# Mutating a minibinder against a Cytophagales STAS/SEC14 domain-containing protein

The target was a STAS/SEC14 domain-containing protein from Cytophagales.

Target sequence: MNSLPQAKEGHYFQNAAGKLSHNPAGFVRMVWSAERAPIEVIKAFYEQALALLLNSGSRKILSDHGLRAPLSGPAQEWLTENWMPRAISQARARYCAIVEGADPMHRLSTQSVVASSPSGLVFQRFSNAEEAQAWLVNARI

Starting binder sequence: MTKEEISKMSLEELVEFLKNSGEDMSDEEAEAVFDRQNEILEEFGIYYYGPRPSPKDMLKILEIIKEAEERDEDPATISLKMSLAYLEDSQ

Predicted starting complex, target first:
Amino acid sequence: MNSLPQAKEGHYFQNAAGKLSHNPAGFVRMVWSAERAPIEVIKAFYEQALALLLNSGSRKILSDHGLRAPLSGPAQEWLTENWMPRAISQARARYCAIVEGADPMHRLSTQSVVASSPSGLVFQRFSNAEEAQAWLVNARI
Amino acid sequence: MTKEEISKMSLEELVEFLKNSGEDMSDEEAEAVFDRQNEILEEFGIYYYGPRPSPKDMLKILEIIKEAEERDEDPATISLKMSLAYLEDSQ
């Protein structure tokens, strides 16, 4: 695909909730596991995602929900009321591409989270990672 | 100490090394300790490739593992405590 060798996507952090990496095109990739992790593990995963946004200077997120279990109500509330405002204010996060999961209940959970999100993040939902990445790469900062 | 010597240390040896060396470690020693710490964390499903923590923070993380093993805590509990330790470092 690329005409020149490019810096490879760099693995950053992994726990039971999923895997974080940084793509040299300027986005953080969150690949969520199918495992139902305790809320503390999910919070730790998001905190490392925030650290990666800050350390990389990226303002774009690809969140791959392919296998992801639905978030609990308390996790959704923490995400929209605590984490997202900090990602916006501290890391200046602007765009989040979501790769939809196969589980309809998870898709409803995602819809609820997007609807409750602070206005500083622009969301777009996709059926596959390739389209999500293409959208992020072309999104203007 | 050499990179090879550090790479073979047990958890207990790493904790003792960090307690005794603290701020006196060379960058090469600190990198070797970080590499060995990450190998130990990987046994619990924690993979970290971000910036190297301070010696104090590395010791804190290793002490959490050591205390959990002394209490015979199961691997899932250890993995949870490790994830929480990284949350504390982000504050």

Every structure and effect described here was computed rather than measured.

## 1. I46K and Y49L

Together, the binder mutations I46K and Y49L weakened predicted binding relative to the starting design, the first baseline. In the binder's loop, I46 had rested against target N15, while Y49 lay against target H11 and Y12 and shared a backbone hydrogen bond with Y12. The mutant could not be placed reliably, and neither mutation could be blamed alone.

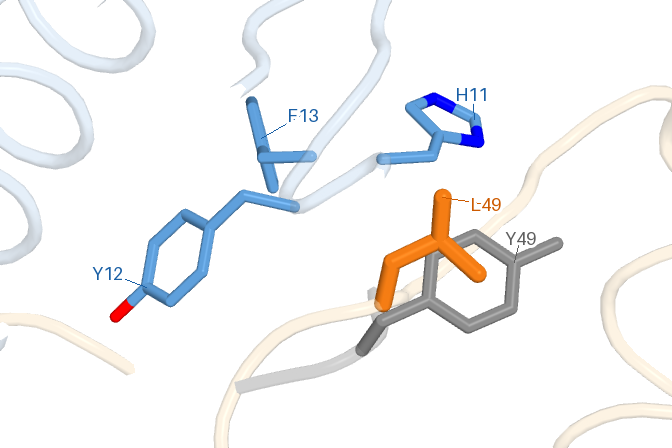
Y49L near target H11, Y12 and F13, overlaid on the baseline pose, with the old side chain gray, the new one orange and target residues blue. In every panel, a dashed line is a polar contact in that particular model; a bond that most other predictions lack is treated as absent in the text.

## 2. Y48M

When Y48M was introduced, modelled binding weakened. Loop residue Y48 had only grazed target Y12, F13 and Q48, yet methionine left the binder without a convincing position. The ring may have helped shape the loop.

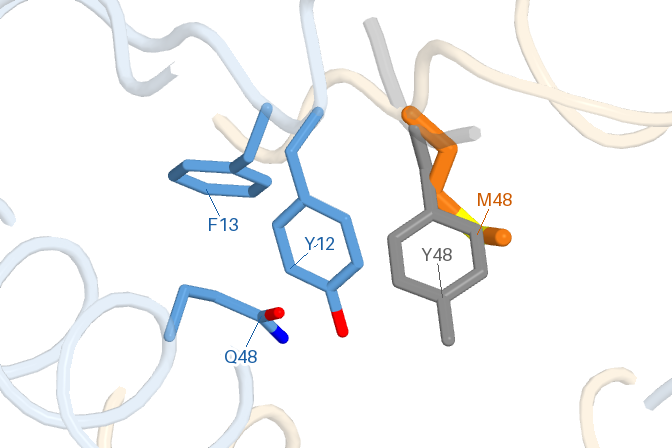
Y48M beside target Y12, F13 and Q48.

## 3. Y48Q

With Y48Q, the predicted verdict was impairment. Glutamine offered a polar group but no ring beside target Y12 and F13, and no dependable complex emerged. As with methionine, a flexible chain seemed a poor substitute for an aromatic one.

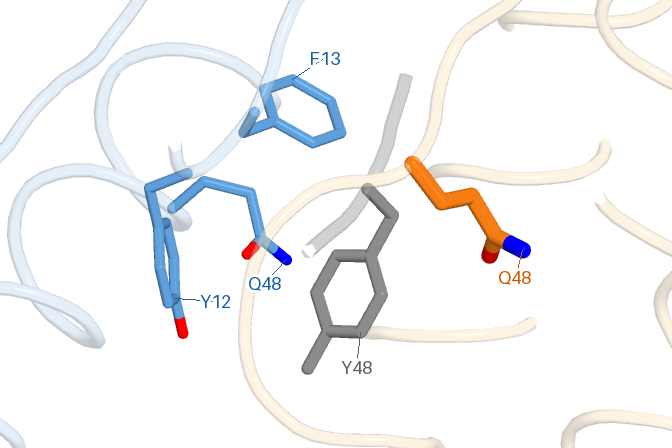
Y48Q on the baseline pose, near target Y12, F13 and Q48.

## 4. L87P

L87P pushed computed binding downward. L87, in the binder's fifth helix, had leaned on target E47, whereas the mutant's placement was uncertain. Proline lacks the backbone NH needed for helical hydrogen bonding and probably disturbed the helix.

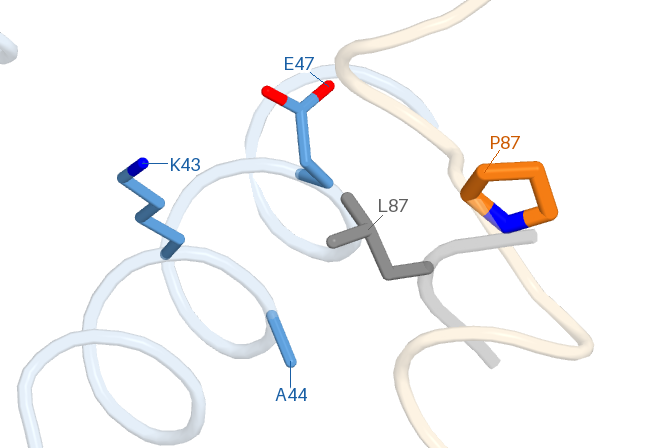
L87P on the baseline pose, near target K43, A44 and E47.

## 5. L87Q

What L87Q produced was essentially unaltered predicted binding, and it was not kept. Glutamine hydrogen-bonded to target E47 where leucine had packed, and the binder shifted. Its I46 moved from target N15 to F13, its A76 reached target P38, and its S79 hydrogen-bonded to target N15. Binder L84 and Y86 lost their packing against target E40 and F13, respectively, perhaps cancelling the gains.

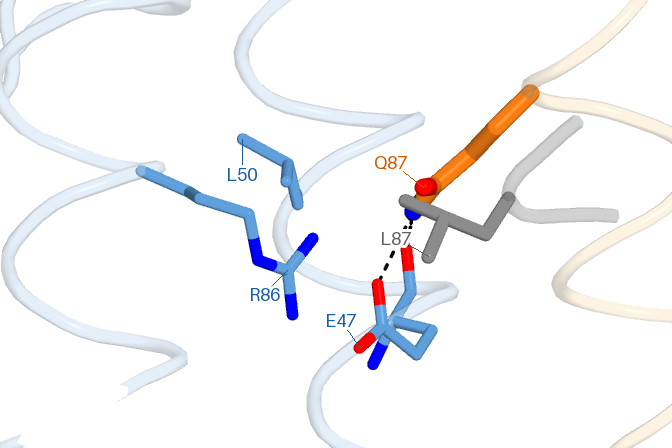
L87Q in the mutant's pose, near target E47, L50 and R86.

## 6. Y86F and S90N

Y86F with S90N greatly strengthened predicted binding, and this mutant became the baseline. In the fifth helix, Y86 had touched target F13 and hydrogen-bonded through its backbone to target Q48; phenylalanine, lacking the hydroxyl, merely brushed Q48. Binder S90 had skimmed target E47, while asparagine found no lasting partner. Binder I46 also left target N15. These losses did not explain the gain, and neither mutation was tested alone.

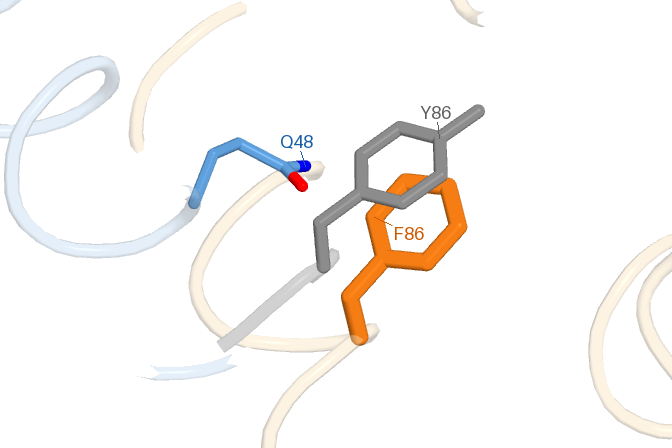
Y86F in the mutant's pose, beside target Q48.

## 7. A76K and S83R

Once A76K and S83R were introduced, modelled binding weakened sharply. On the binder's helix, A76 had sat against target P38, while S83 nestled against target A44 and Q48 and hydrogen-bonded to the A44 backbone. The mutant had no reliable placement, plausibly because one or both long, charged side chains lacked room.

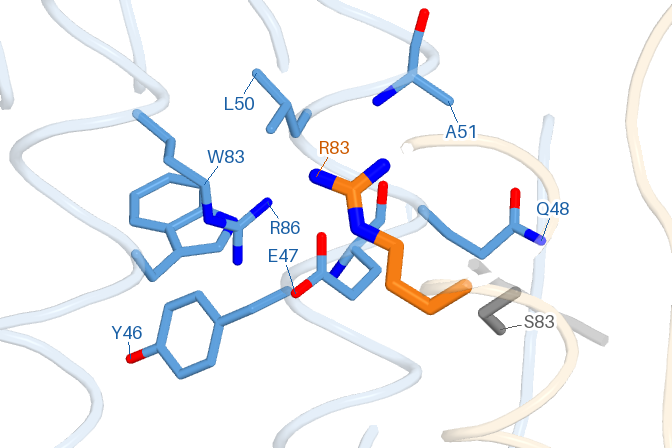
S83R on the baseline pose, with target residues including E47, Q48, L50 and A51.

## 8. Y49M

For Y49M, the computed verdict was severe impairment. Without the tyrosine that had lain against target H11 and Y12, the binder's position became uncertain. Methionine could in principle make the same backbone hydrogen bond, so the tyrosine side chain itself appeared to matter.

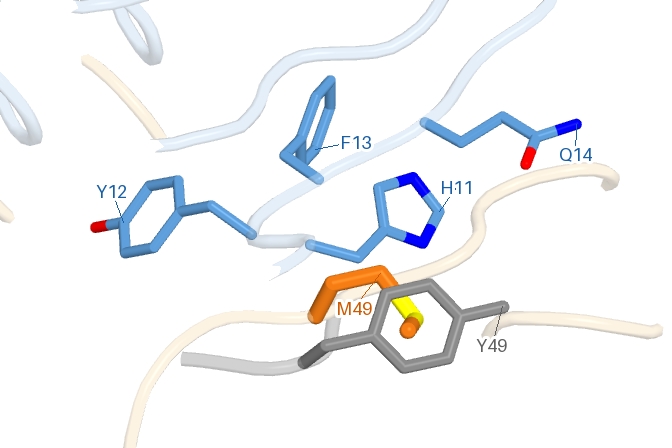
Y49M on the baseline pose, near target H11, Y12, F13 and Q14.

## 9. N90A

N90A pushed predicted binding strongly upward and was carried forward. Near the end of the binder's helix, asparagine had made no consistent contact, but alanine settled against target A51 and L54. Binder L80 also gained target A44. A methyl group likely suited this nonpolar patch better than an amide, and alanine also favors helices.

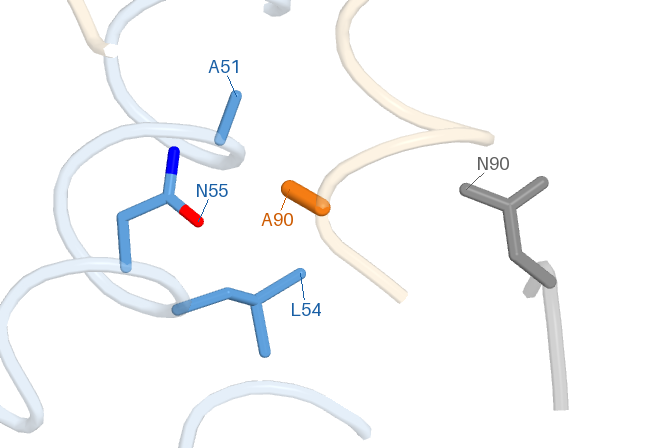
N90A in the mutant's pose, near target A51, L54 and N55.

## 10. Y48G

What Y48G produced was much weaker modelled binding. In this baseline, binder Y48 packed against target Y12; with glycine, no trustworthy complex formed. Removing the ring probably both cost that contact and loosened the loop.

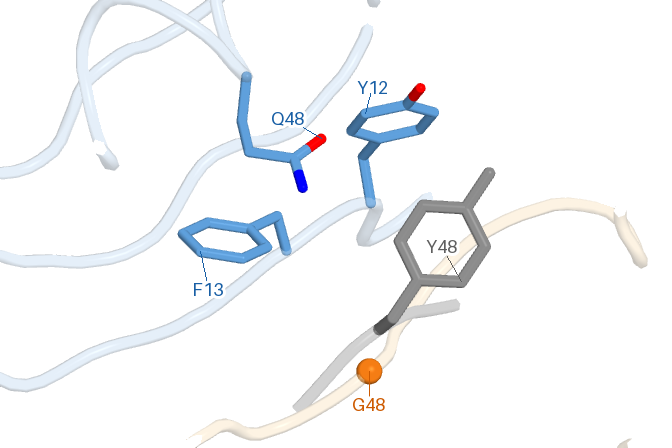
Y48G on the baseline pose, near target Y12, F13 and Q48.

## 11. Y49S and S83N

Y49S with S83N greatly weakened predicted binding. The first removed the binder's ring from target H11 and Y12, and the second enlarged the serine that had hydrogen-bonded to target A44. Either could have left the mutant without a clear placement, although Y49M had already shown position 49 to be sensitive.

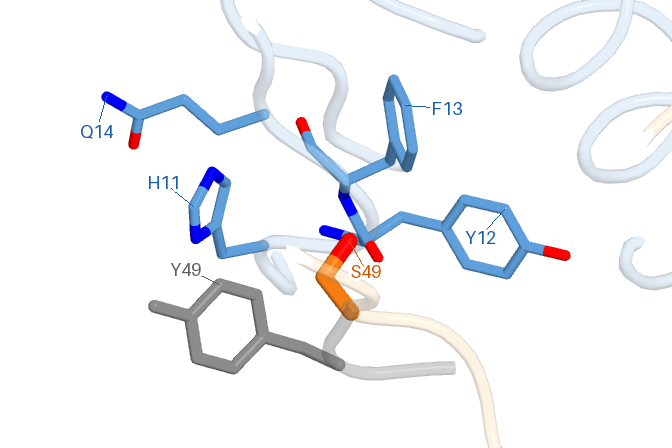
Y49S on the baseline pose, near target H11, Y12, F13 and Q14.

## 12. L80F

When L80F entered the binder's helix, computed binding weakened. Leucine had contacted target E40, K43 and A44, whereas phenylalanine met P38, E40 and V41, and the binder shifted. Its I46 and S83 engaged target N15 and its Y47 reached target H11, but its I46, Y48 and A76 lost target F13, Y12 and P38, respectively. The bulkier ring seemed to impose a less favorable seating.

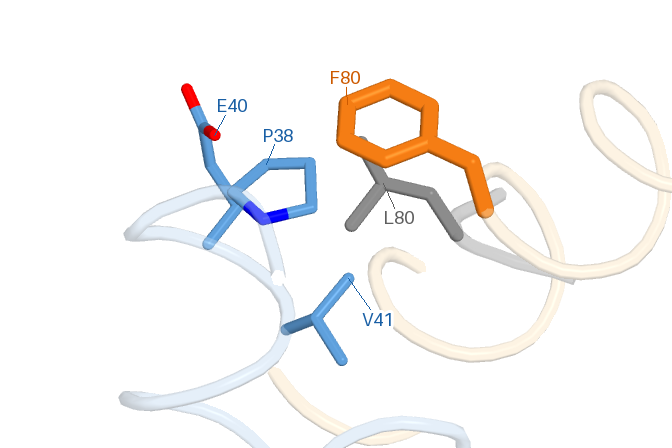
L80F in the mutant's pose, near target P38, E40 and V41.

## 13. A76Y and L87W

With A76Y and L87W, the predicted verdict was heavy impairment. Tyrosine only grazed target P38, where alanine had packed, and tryptophan lay against target E47 instead of L50 and A51. The binder moved, separating its I46 from target F13 and its L80 from target K43 and A44. One or both large side chains may have kept the helix from seating closely.

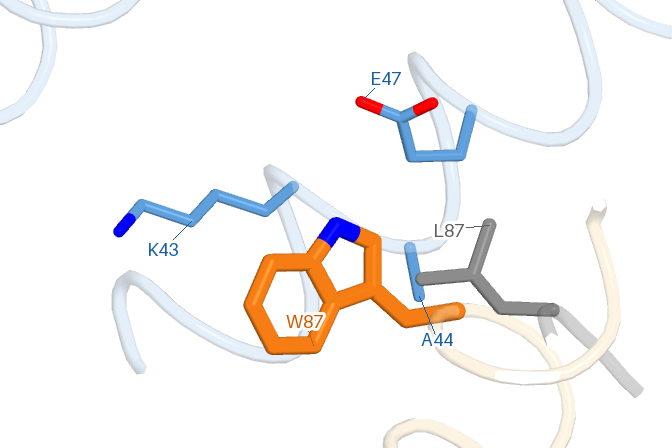
L87W in the mutant's pose, near target K43, A44 and E47.

## 14. I46L and Y49W

I46L with Y49W drove modelled binding far downward. Binder I46 had touched target F13, and binder Y49 target H11 and Y12, but the mutant's contacts could not be trusted. Tryptophan may have been too large despite being aromatic, although the altered branching at position 46 could also have contributed.

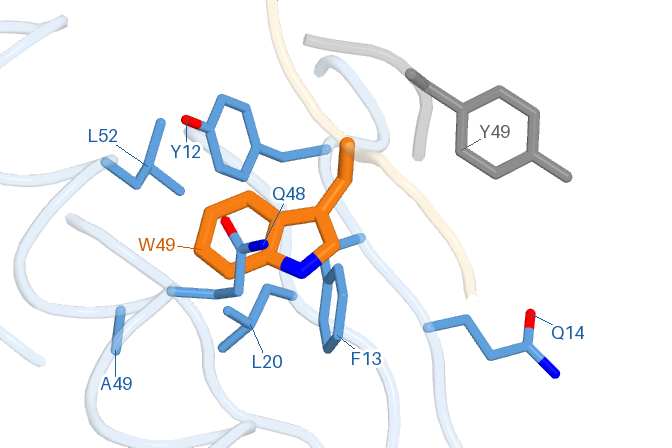
Y49W on the baseline pose, with target residues including Y12, F13 and Q14.

## 15. G50V and P51N

What G50V and P51N produced was far weaker predicted binding. Both loop residues had lightly touched target Y12, and P51 also target N55. Such faint contacts hardly explained why the mutant lacked a settled position. Glycine permits unusual backbone angles and proline restricts them, so the loop's shape may have suffered.

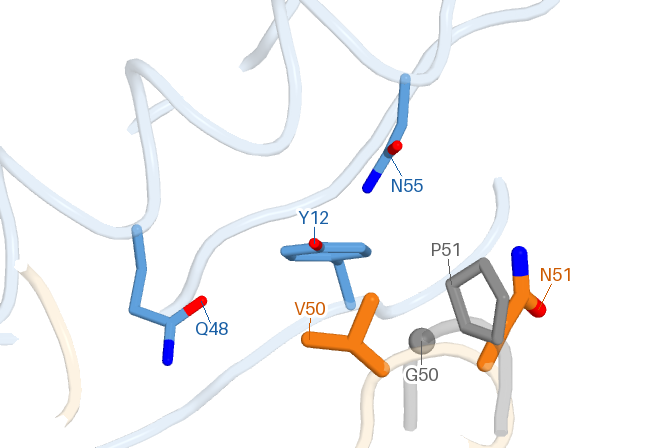
G50V and P51N on the baseline pose, near target Y12, Q48 and N55.

## 16. L87S and Q91N

L87S with Q91N severely weakened computed binding. Binder L87 had covered target L50 and A51, while the terminal Q91 touched target L54 and hydrogen-bonded to target Q90. No reliable complex remained. Serine probably supplied too little nonpolar surface, and the shorter asparagine may have fallen short of its partners, but their effects were not separated.

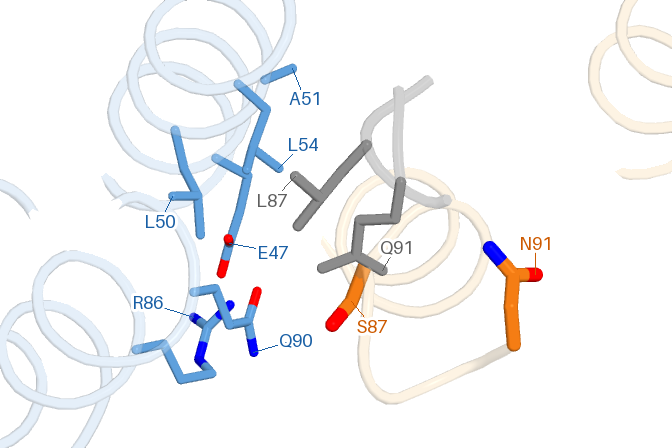
L87S and Q91N on the baseline pose, with target residues including L50, A51, L54 and Q90.

## 17. G50I

When G50I was introduced, predicted binding fell steeply. Glycine had only brushed target Y12, yet isoleucine left the binder's placement unresolved. Like the mutant containing G50V, this suggested that the loop could not accommodate a branched side chain here, even with P51 intact.

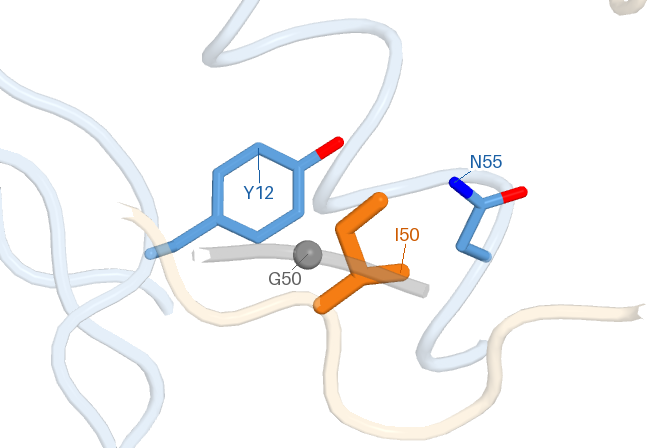
G50I beside target Y12 and N55.

## 18. L87V

For L87V, the modelled verdict was improvement, and the mutation joined the baseline. Valine kept leucine's contacts with target L50 and A51 and added E47. Binder S83 lost its hydrogen bond to target A44, and binder A90 its contact with target A51, but the compact nonpolar side chain apparently fitted well enough to compensate.

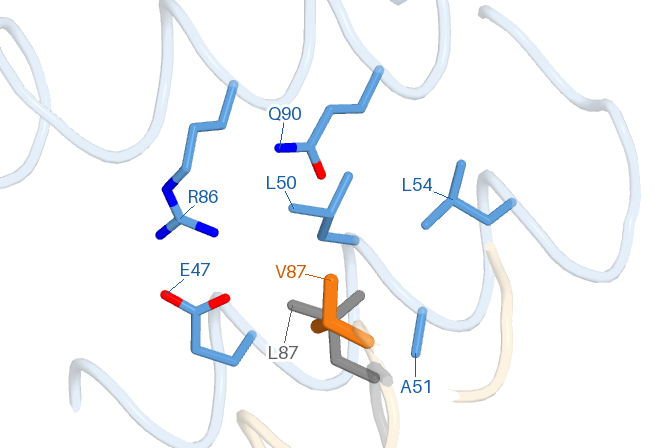
L87V among target residues including E47, L50, A51 and L54.

## 19. Y47L and D57A

Y47L with D57A pushed predicted binding upward, and both were kept. In the loop, leucine preserved tyrosine's packing and backbone hydrogen bond with target Q14. Position 57, in the binder's fourth helix, had no regular target partner before or after. Binder P51 gained packing against target Y12, and binder S83 recovered its hydrogen bond to target A44, although binder D74 approached the similarly negative target E40. Neither mutation could be credited alone.

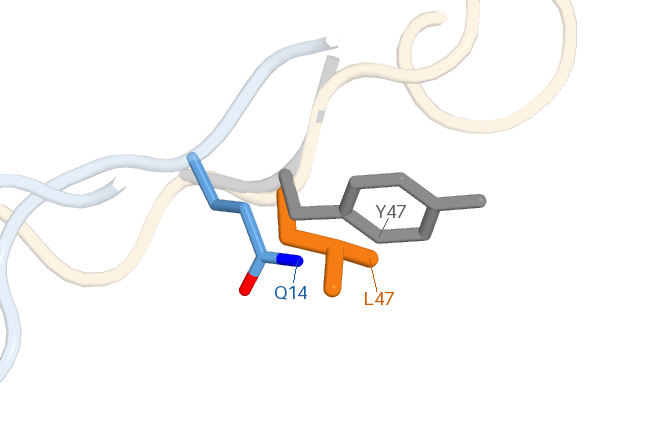
Y47L beside target Q14.

## What the predictions favored

The best design was mutant 19, which carried Y47L, D57A, Y86F, L87V and S90A relative to the start and was predicted to bind far better, in a confidently modelled complex.

Final binder sequence: MTKEEISKMSLEELVEFLKNSGEDMSDEEAEAVFDRQNEILEEFGILYYGPRPSPKAMLKILEIIKEAEERDEDPATISLKMSLAFVEDAQ

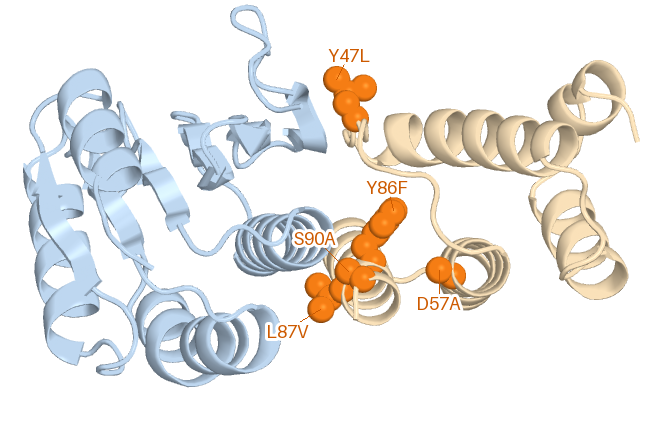
The final complex, with the target pale blue, the binder pale orange and side chains differing from the start as orange spheres.

The predictions favored a binder loop, residues 46 to 51, running along the target's H11 to Q14 strand, with backbone hydrogen bonds from positions 47, 49 and 50. They preferred tyrosine at 48 and 49 and glycine at 50, flanked by nonpolar I46 and P51, while position 47 accepted leucine.

Along the binder's fifth helix, they favored modest side chains: alanine at 76 against target P38, leucine at 80 against target E40 and K43, and serine at 83 hydrogen-bonding to target A44 and Q48. Valine at 87 and alanine at 90 suited the target's nonpolar L50, A51 and L54 patch, with binder F86 on target Q48 and binder Q91 reaching target Q90. The evidence for binder positions 46, 47, 51, 76, 83, 86 and 91 came only from paired mutations.

The predictions disfavored replacing the tyrosines at 48 and 49, branching at 50, proline at 87, and added bulk where the helix lay close to the target.